Client: My target is a 2'-5' RNA ligase from Sphingomonadales: MSEPPATAQGGGEAAPVRRPPLLVTGELPPDILAWADGLRRAHFPPERNRLRAHVTLFHALPNGVEAELRQVLGELAGAPPPAAQISGLMKLGGGTALAIDCPDLVTLHGRIADRMHGLLTRQDAQPLKLHITIQNKVTSEAARKLQAELGPTLEPRAFRFHGFGLYAYEDGLWRPIRNFAFRG

My starting minibinder is: EIDFEEYIEELKESLKEFGYSPEEIEEMVSVVRKYAPNFKSISDLYDKLSDHLSEKKLLELAGIALYIDDEQ

Here is the predicted structure of the unmutated complex.
Amino acid sequence: MSEPPATAQGGGEAAPVRRPPLLVTGELPPDILAWADGLRRAHFPPERNRLRAHVTLFHALPNGVEAELRQVLGELAGAPPPAAQISGLMKLGGGTALAIDCPDLVTLHGRIADRMHGLLTRQDAQPLKLHITIQNKVTSEAARKLQAELGPTLEPRAFRFHGFGLYAYEDGLWRPIRNFAFRG
Amino acid sequence: EIDFEEYIEELKESLKEFGYSPEEIEEMVSVVRKYAPNFKSISDLYDKLSDHLSEKKLLELAGIALYIDDEQ
Repeated sequence: MSEPPATAQGGGEAAPVRRPPLLVTGELPPDILAWADGLRRAHFPPERNRLRAHVTLFHALPNGVEAELRQVLGELAGAPPPAAQISGLMKLGGGTALAIDCPDLVTLHGRIADRMHGLLTRQDAQPLKLHITIQNKVTSEAARKLQAELGPTLEPRAFRFHGFGLYAYEDGLWRPIRNFAFRG
Repeated sequence: EIDFEEYIEELKESLKEFGYSPEEIEEMVSVVRKYAPNFKSISDLYDKLSDHLSEKKLLELAGIALYIDDEQ
């Protein structure tokens, strides 16, 4: 393992440039990811679908707190993989999501939020509703059609979250910074 | 693809959904119209608006832009 060379000196008197936000996810096991992403590819308008299926815990944290956030996520990833269940559909008005019940991840989310207090956007301060978006940016009629067709056939699926994902938002994509596997 | 005015209407609706006051919405929208009417990414938004909004408001706007773009 090579280490980066010791840095010479910082010369910067310039104010730090503000950078786009950081995002935190709950990382899905491969089988749940593949299944949910298949639904997303089938139902999300393809011209607007830029991401794979995902579970977001925090949408926008300040870039400047990355070091503290890494420490918090690494600490809390000492927990056992949270047991979760796909519990049904969540209506989005112009779309549809898979609803997730996972009380242990909601608890972990609250601990992260407490460590980030004062830094959360209004969006991220809302009560957490765990979900995987499979369709958005469609008409209400299209959303209701999918919900009527998928709802009766949707069976509960149990799984465990694999970890936290930390990303930076860059150029319309999520640049991975680190995955924090649950170790407990 | 949506035109800029449709995007602004989505922005206003989403900001209202998350509890921004009409005054806050108008401030953010006016700054976007003036300094970033053709932004193409969140990085571009940050480049164009960092000197025109407080850090907190820029983060709030970016979160809403991400919400509009992909329903996070």

Consultant: However plausible they sound, the structures and binding effects here are all computed, not measured.

Client: Give me a call on F18Y in the binder: keep, cut, or indifferent?

Consultant: Indifferent; predicted binding is flat, so the start remains our reference. In helix 1, F18 rests against target Q123 and Q126. Tyrosine preserves that ring and also reaches target R122, to no clear benefit.

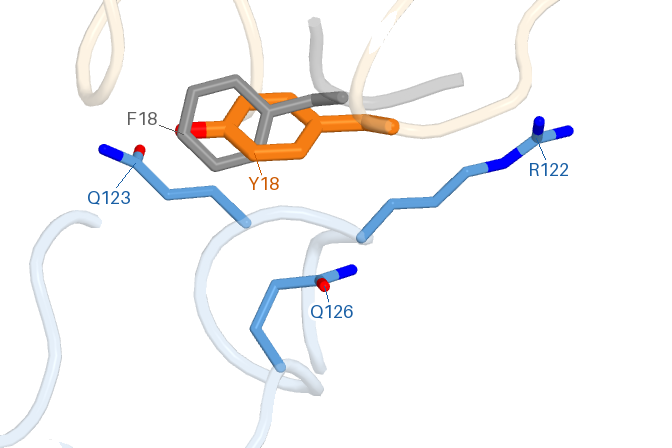
F18Y, with the old side chain gray, the new one orange, and target R122, Q123 and Q126 blue. Here and below, any dashes link polar atoms that lie close in one sampled model; a bond that most other predictions lack is treated as absent in the text.

Client: Does I42P strengthen binding to the target?

Consultant: No, predicted binding gets weaker. I42, in helix 3, lies against target P20 and Y169, whereas proline only grazes Y169. Losing that hydrophobic contact probably accounts for the drop.

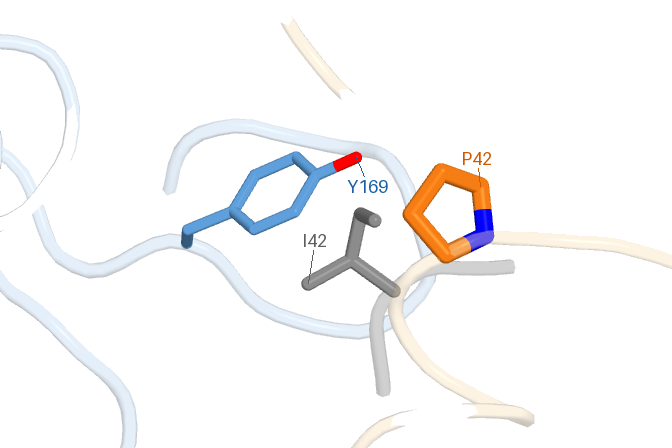
I42P by target Y169, with the old binder laid onto the new pose.

Client: Does the D70Q variant bind less well than the reference?

Consultant: No, just as well in the predictions. D70, in helix 4, forms a salt bridge with target R40 and touches L51. Neutral glutamine gives up the bridge but meets target R50, L51 and G172, hydrogen bonding to the G172 backbone. The trade appears even, and D70 stays.

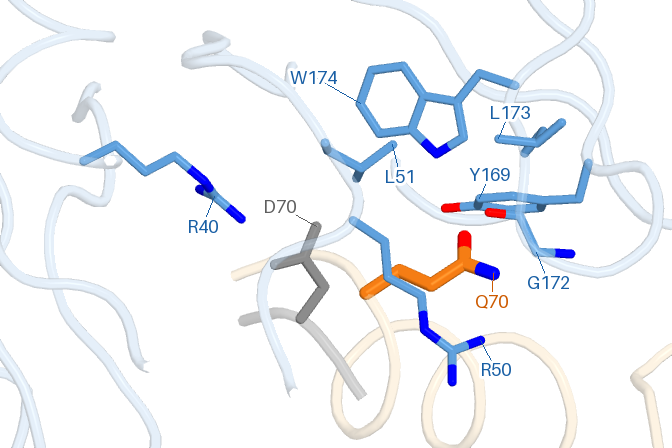
D70Q among target R40, R50, L51 and G172.

Client: Would ordering L58D give me a better binder than I have now?

Consultant: No, expect a far worse binder. L58, in helix 4, only brushes target R18, and the variant has no reliable placement on the target. Perhaps leucine supports the binder's own fold, where a charge would be costly.

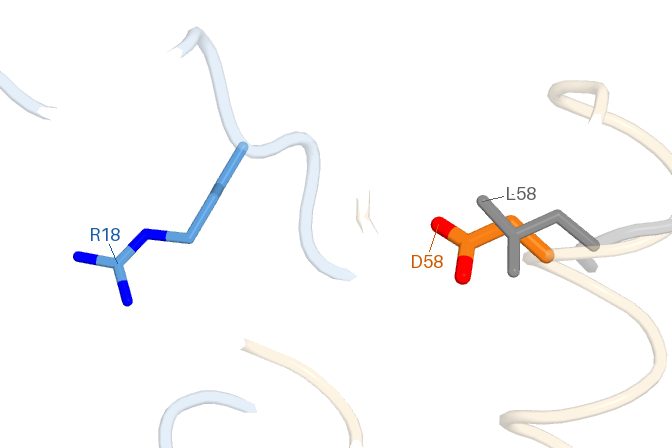
L58D near target R18.

Client: What about E60D: keep, cut, or indifferent?

Consultant: Cut; predicted binding worsens sharply. E60, in helix 4, leans on target T121 and hydrogen bonds to the R122 backbone. The shorter aspartate keeps both and adds bonds to target T121 and the Q123 backbone, so the contacts don't explain the loss.

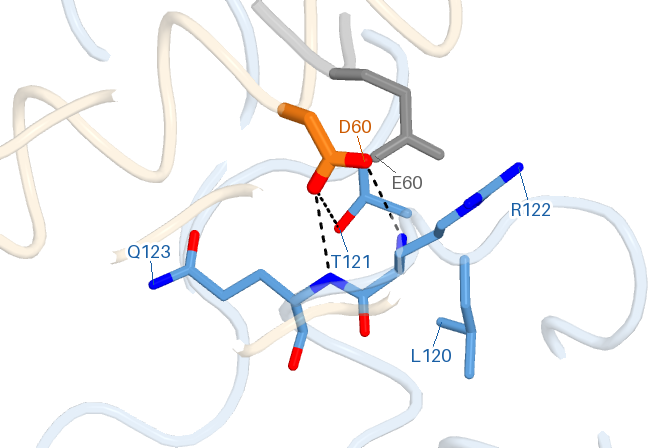
E60D beside target T121, R122 and Q123.

Client: Does E60K strengthen binding?

Consultant: No, modelled binding gets much weaker. Lysine loses the hold on target T121 and R122, and the binder's contacts with target R18 go too. A likely cause is that lysine cannot accept hydrogen bonds from backbone NH groups as glutamate can.

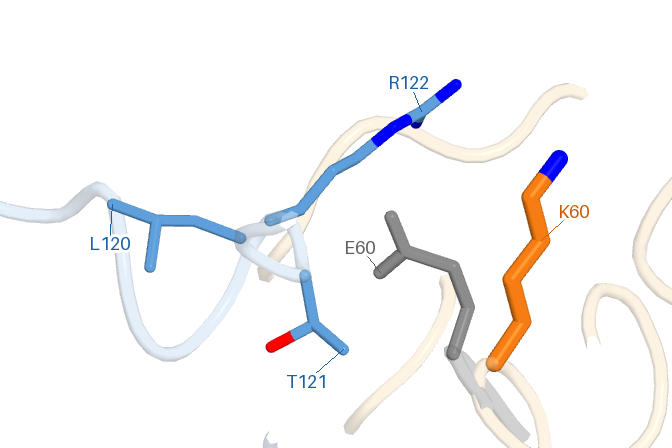
E60K with target L120, T121 and R122.

Client: Does L53I bind less well than the reference?

Consultant: Yes, it is predicted to bind less well. L53, in a binder loop, hydrogen bonds through its backbone to target R18. With isoleucine, that bond disappears, as does the one from binder S50 to R18. Branching closer to the main chain may reshape the loop.

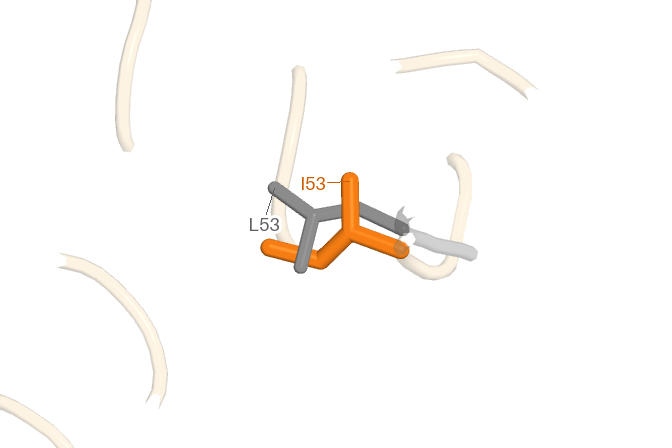
L53I, with no target residue close enough to draw.

Client: Would ordering E71G give me a better binder?

Consultant: Yes, a far better one by prediction, and it becomes the reference. E71, in the binder's tail, only skims target N136. Glycine makes backbone hydrogen bonds to target H131 and T133, while the backbones of binder G63 and I64 gain bonds to target Q123. Having no side chain probably lets the tail bend and settle closer.

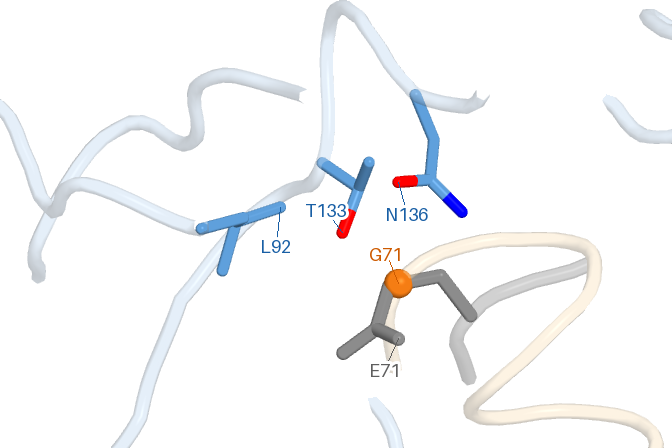
E71G near target L92, T133 and N136.

Client: Give me a call on F18Y on top of E71G: keep, cut, or indifferent?

Consultant: Keep; predicted binding improves, making F18Y+E71G the reference. Tyrosine retains the contacts with target Q123 and Q126, adds R122, and this time bonds to R122 through its own backbone. Binder Q72 also gains contacts with target H131 and T133. This change was neutral in the first step, so its value seems to depend on the altered tail.

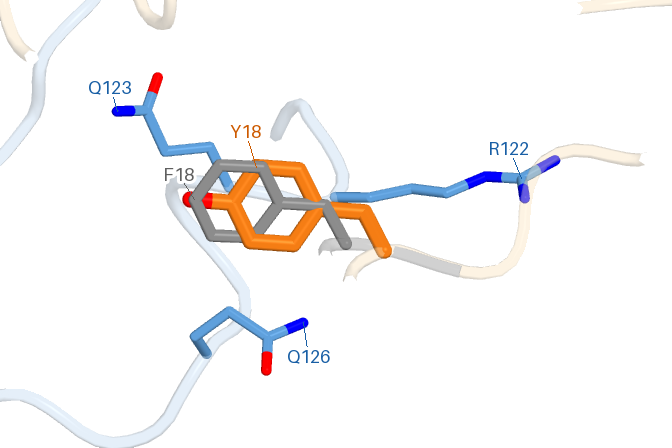
F18Y against target R122, Q123 and Q126.

Client: Does I68Q strengthen binding?

Consultant: No, computed binding gets weaker. The backbone of I68, in helix 4, bonds to target N136 and K137. Glutamine keeps only the K137 bond, and binder D69 also lets go of target N136. Isoleucine may help hold this stretch of backbone in position.

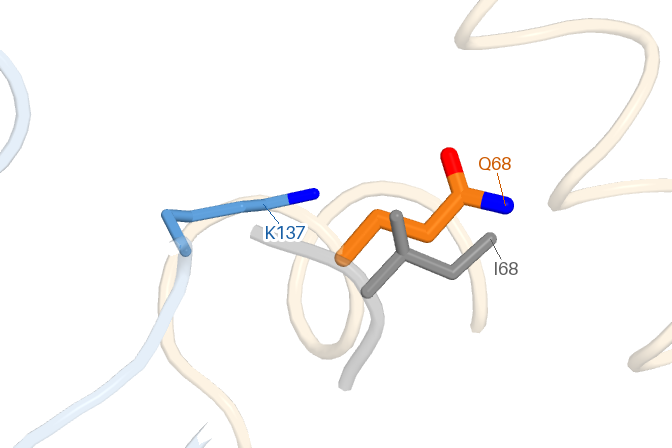
I68Q next to target K137.

Client: Does Q72G bind less well than the reference?

Consultant: No, it is predicted to bind just as well. The binder's terminal Q72 hydrogen bonds with target H54, T56, H59, H131 and T133, while glycine offers just a backbone bond to T56. The contacts don't explain why so much is dispensable. Q72 stays.

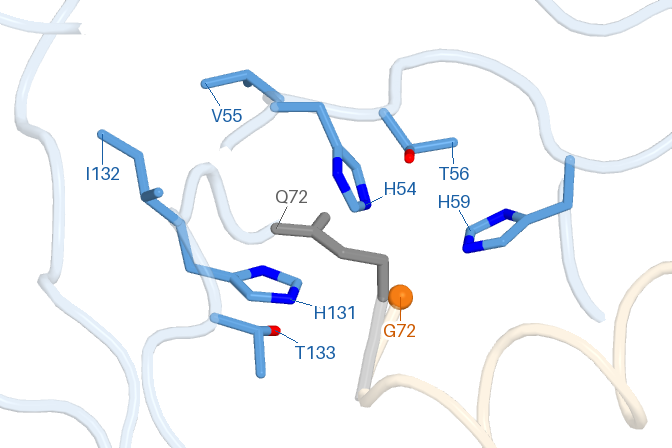
Q72G among target H54, T56, H59, H131 and T133.

Client: Would ordering E60N give me a better binder?

Consultant: No, expect a much worse one. In this reference, E60 touches target T121 and R122 and bonds to the backbones of R122 and Q123. Asparagine keeps only the T121 contact and the R122 bond. Shorter and uncharged, it probably suits that backbone less well.

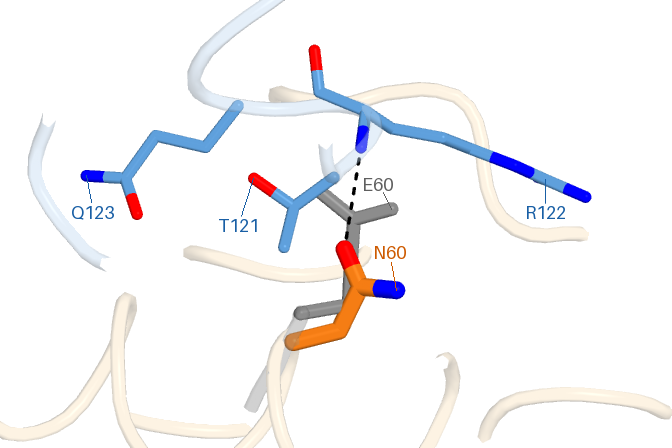
E60N beside target T121, R122 and Q123.

Client: Your call on S43T: keep, cut, or indifferent?

Consultant: Indifferent; modelled binding is flat, so S43 stays. This helix 3 serine touches target Y169 and E170 and bonds to the G172 backbone. Threonine keeps both neighbours, adds target P20 and bonds to the D171 backbone instead. Either small hydroxyl side chain seems adequate.

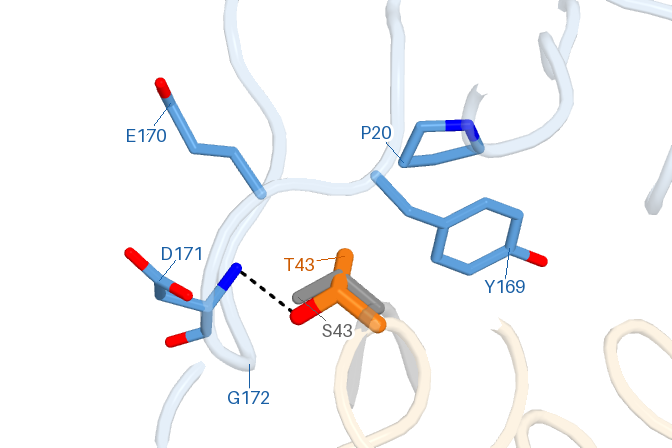
S43T with target P20, Y169, E170, D171 and G172.

Client: Does E60M strengthen binding?

Consultant: No, predicted binding gets far weaker. Methionine hardly reaches target T121 and loses the backbone bonds to R122 and Q123, while binder Y18 loses its hold on R122. Together with aspartate, lysine and asparagine, this suggests the site needs both glutamate's length and its carboxylate.

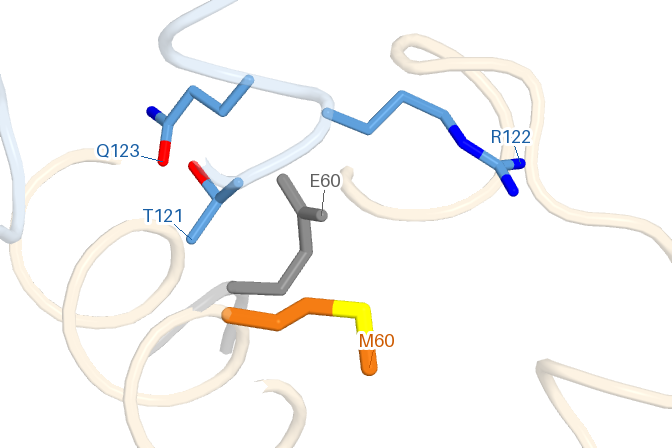
E60M near target T121, R122 and Q123.

Client: Does G63N bind less well than the reference?

Consultant: Yes, far less well in the predictions. G63, in helix 4, bonds through its backbone to target Q123. Asparagine also bonds to Q123 and touches target A60, but the binder shifts: its E10 loses a salt bridge to target K137, and its S43 leaves target Y169 and E170. There is probably too little room here for the added side chain.

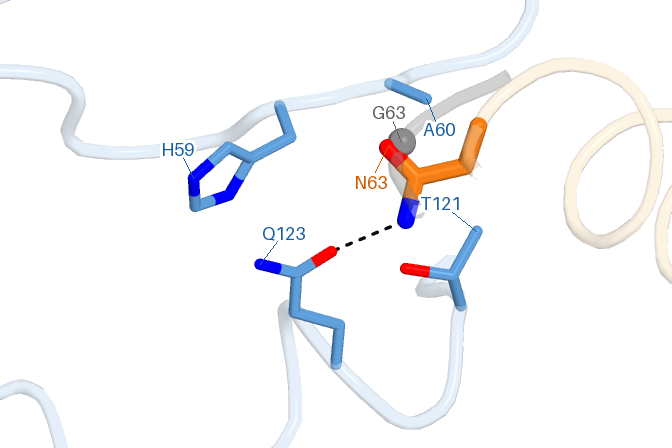
G63N among target H59, A60, T121 and Q123.

Client: Which design comes out best overall?

Consultant: F18Y+E71G, with far better predicted binding than the start and a confidently modelled interface: EIDFEEYIEELKESLKEYGYSPEEIEEMVSVVRKYAPNFKSISDLYDKLSDHLSEKKLLELAGIALYIDDGQ

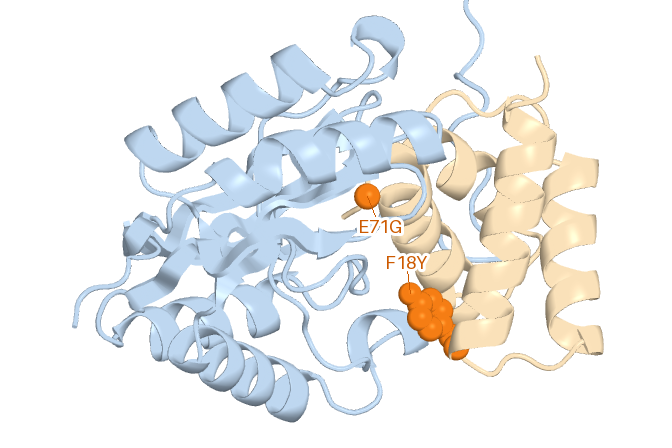
The final complex, with the target pale blue, the binder pale orange and side chains that differ from the start as orange spheres.

Client: So what does this target want from a binder?

Consultant: The predictions favor a close fit to target T121, R122 and Q123, supplied by glutamate at binder position 60, glycine at 63 and tyrosine at 18. That tyrosine helps once glycine is at 71, where it appears to let the tail's backbone reach target H131 and T133.

They also favor keeping the binder's hydrophobic I42 against target Y169, along with L53, L58 and I68, which may matter mainly by shaping the binder. Positions 43, 70 and 72 tolerate the changes tried.

They argue against shortening, neutralizing or reversing the charge of E60, and against added bulk at 63, proline at 42, isoleucine at 53, aspartate at 58 and glutamine at 68. Extra contacts alone are no guarantee of better predicted binding.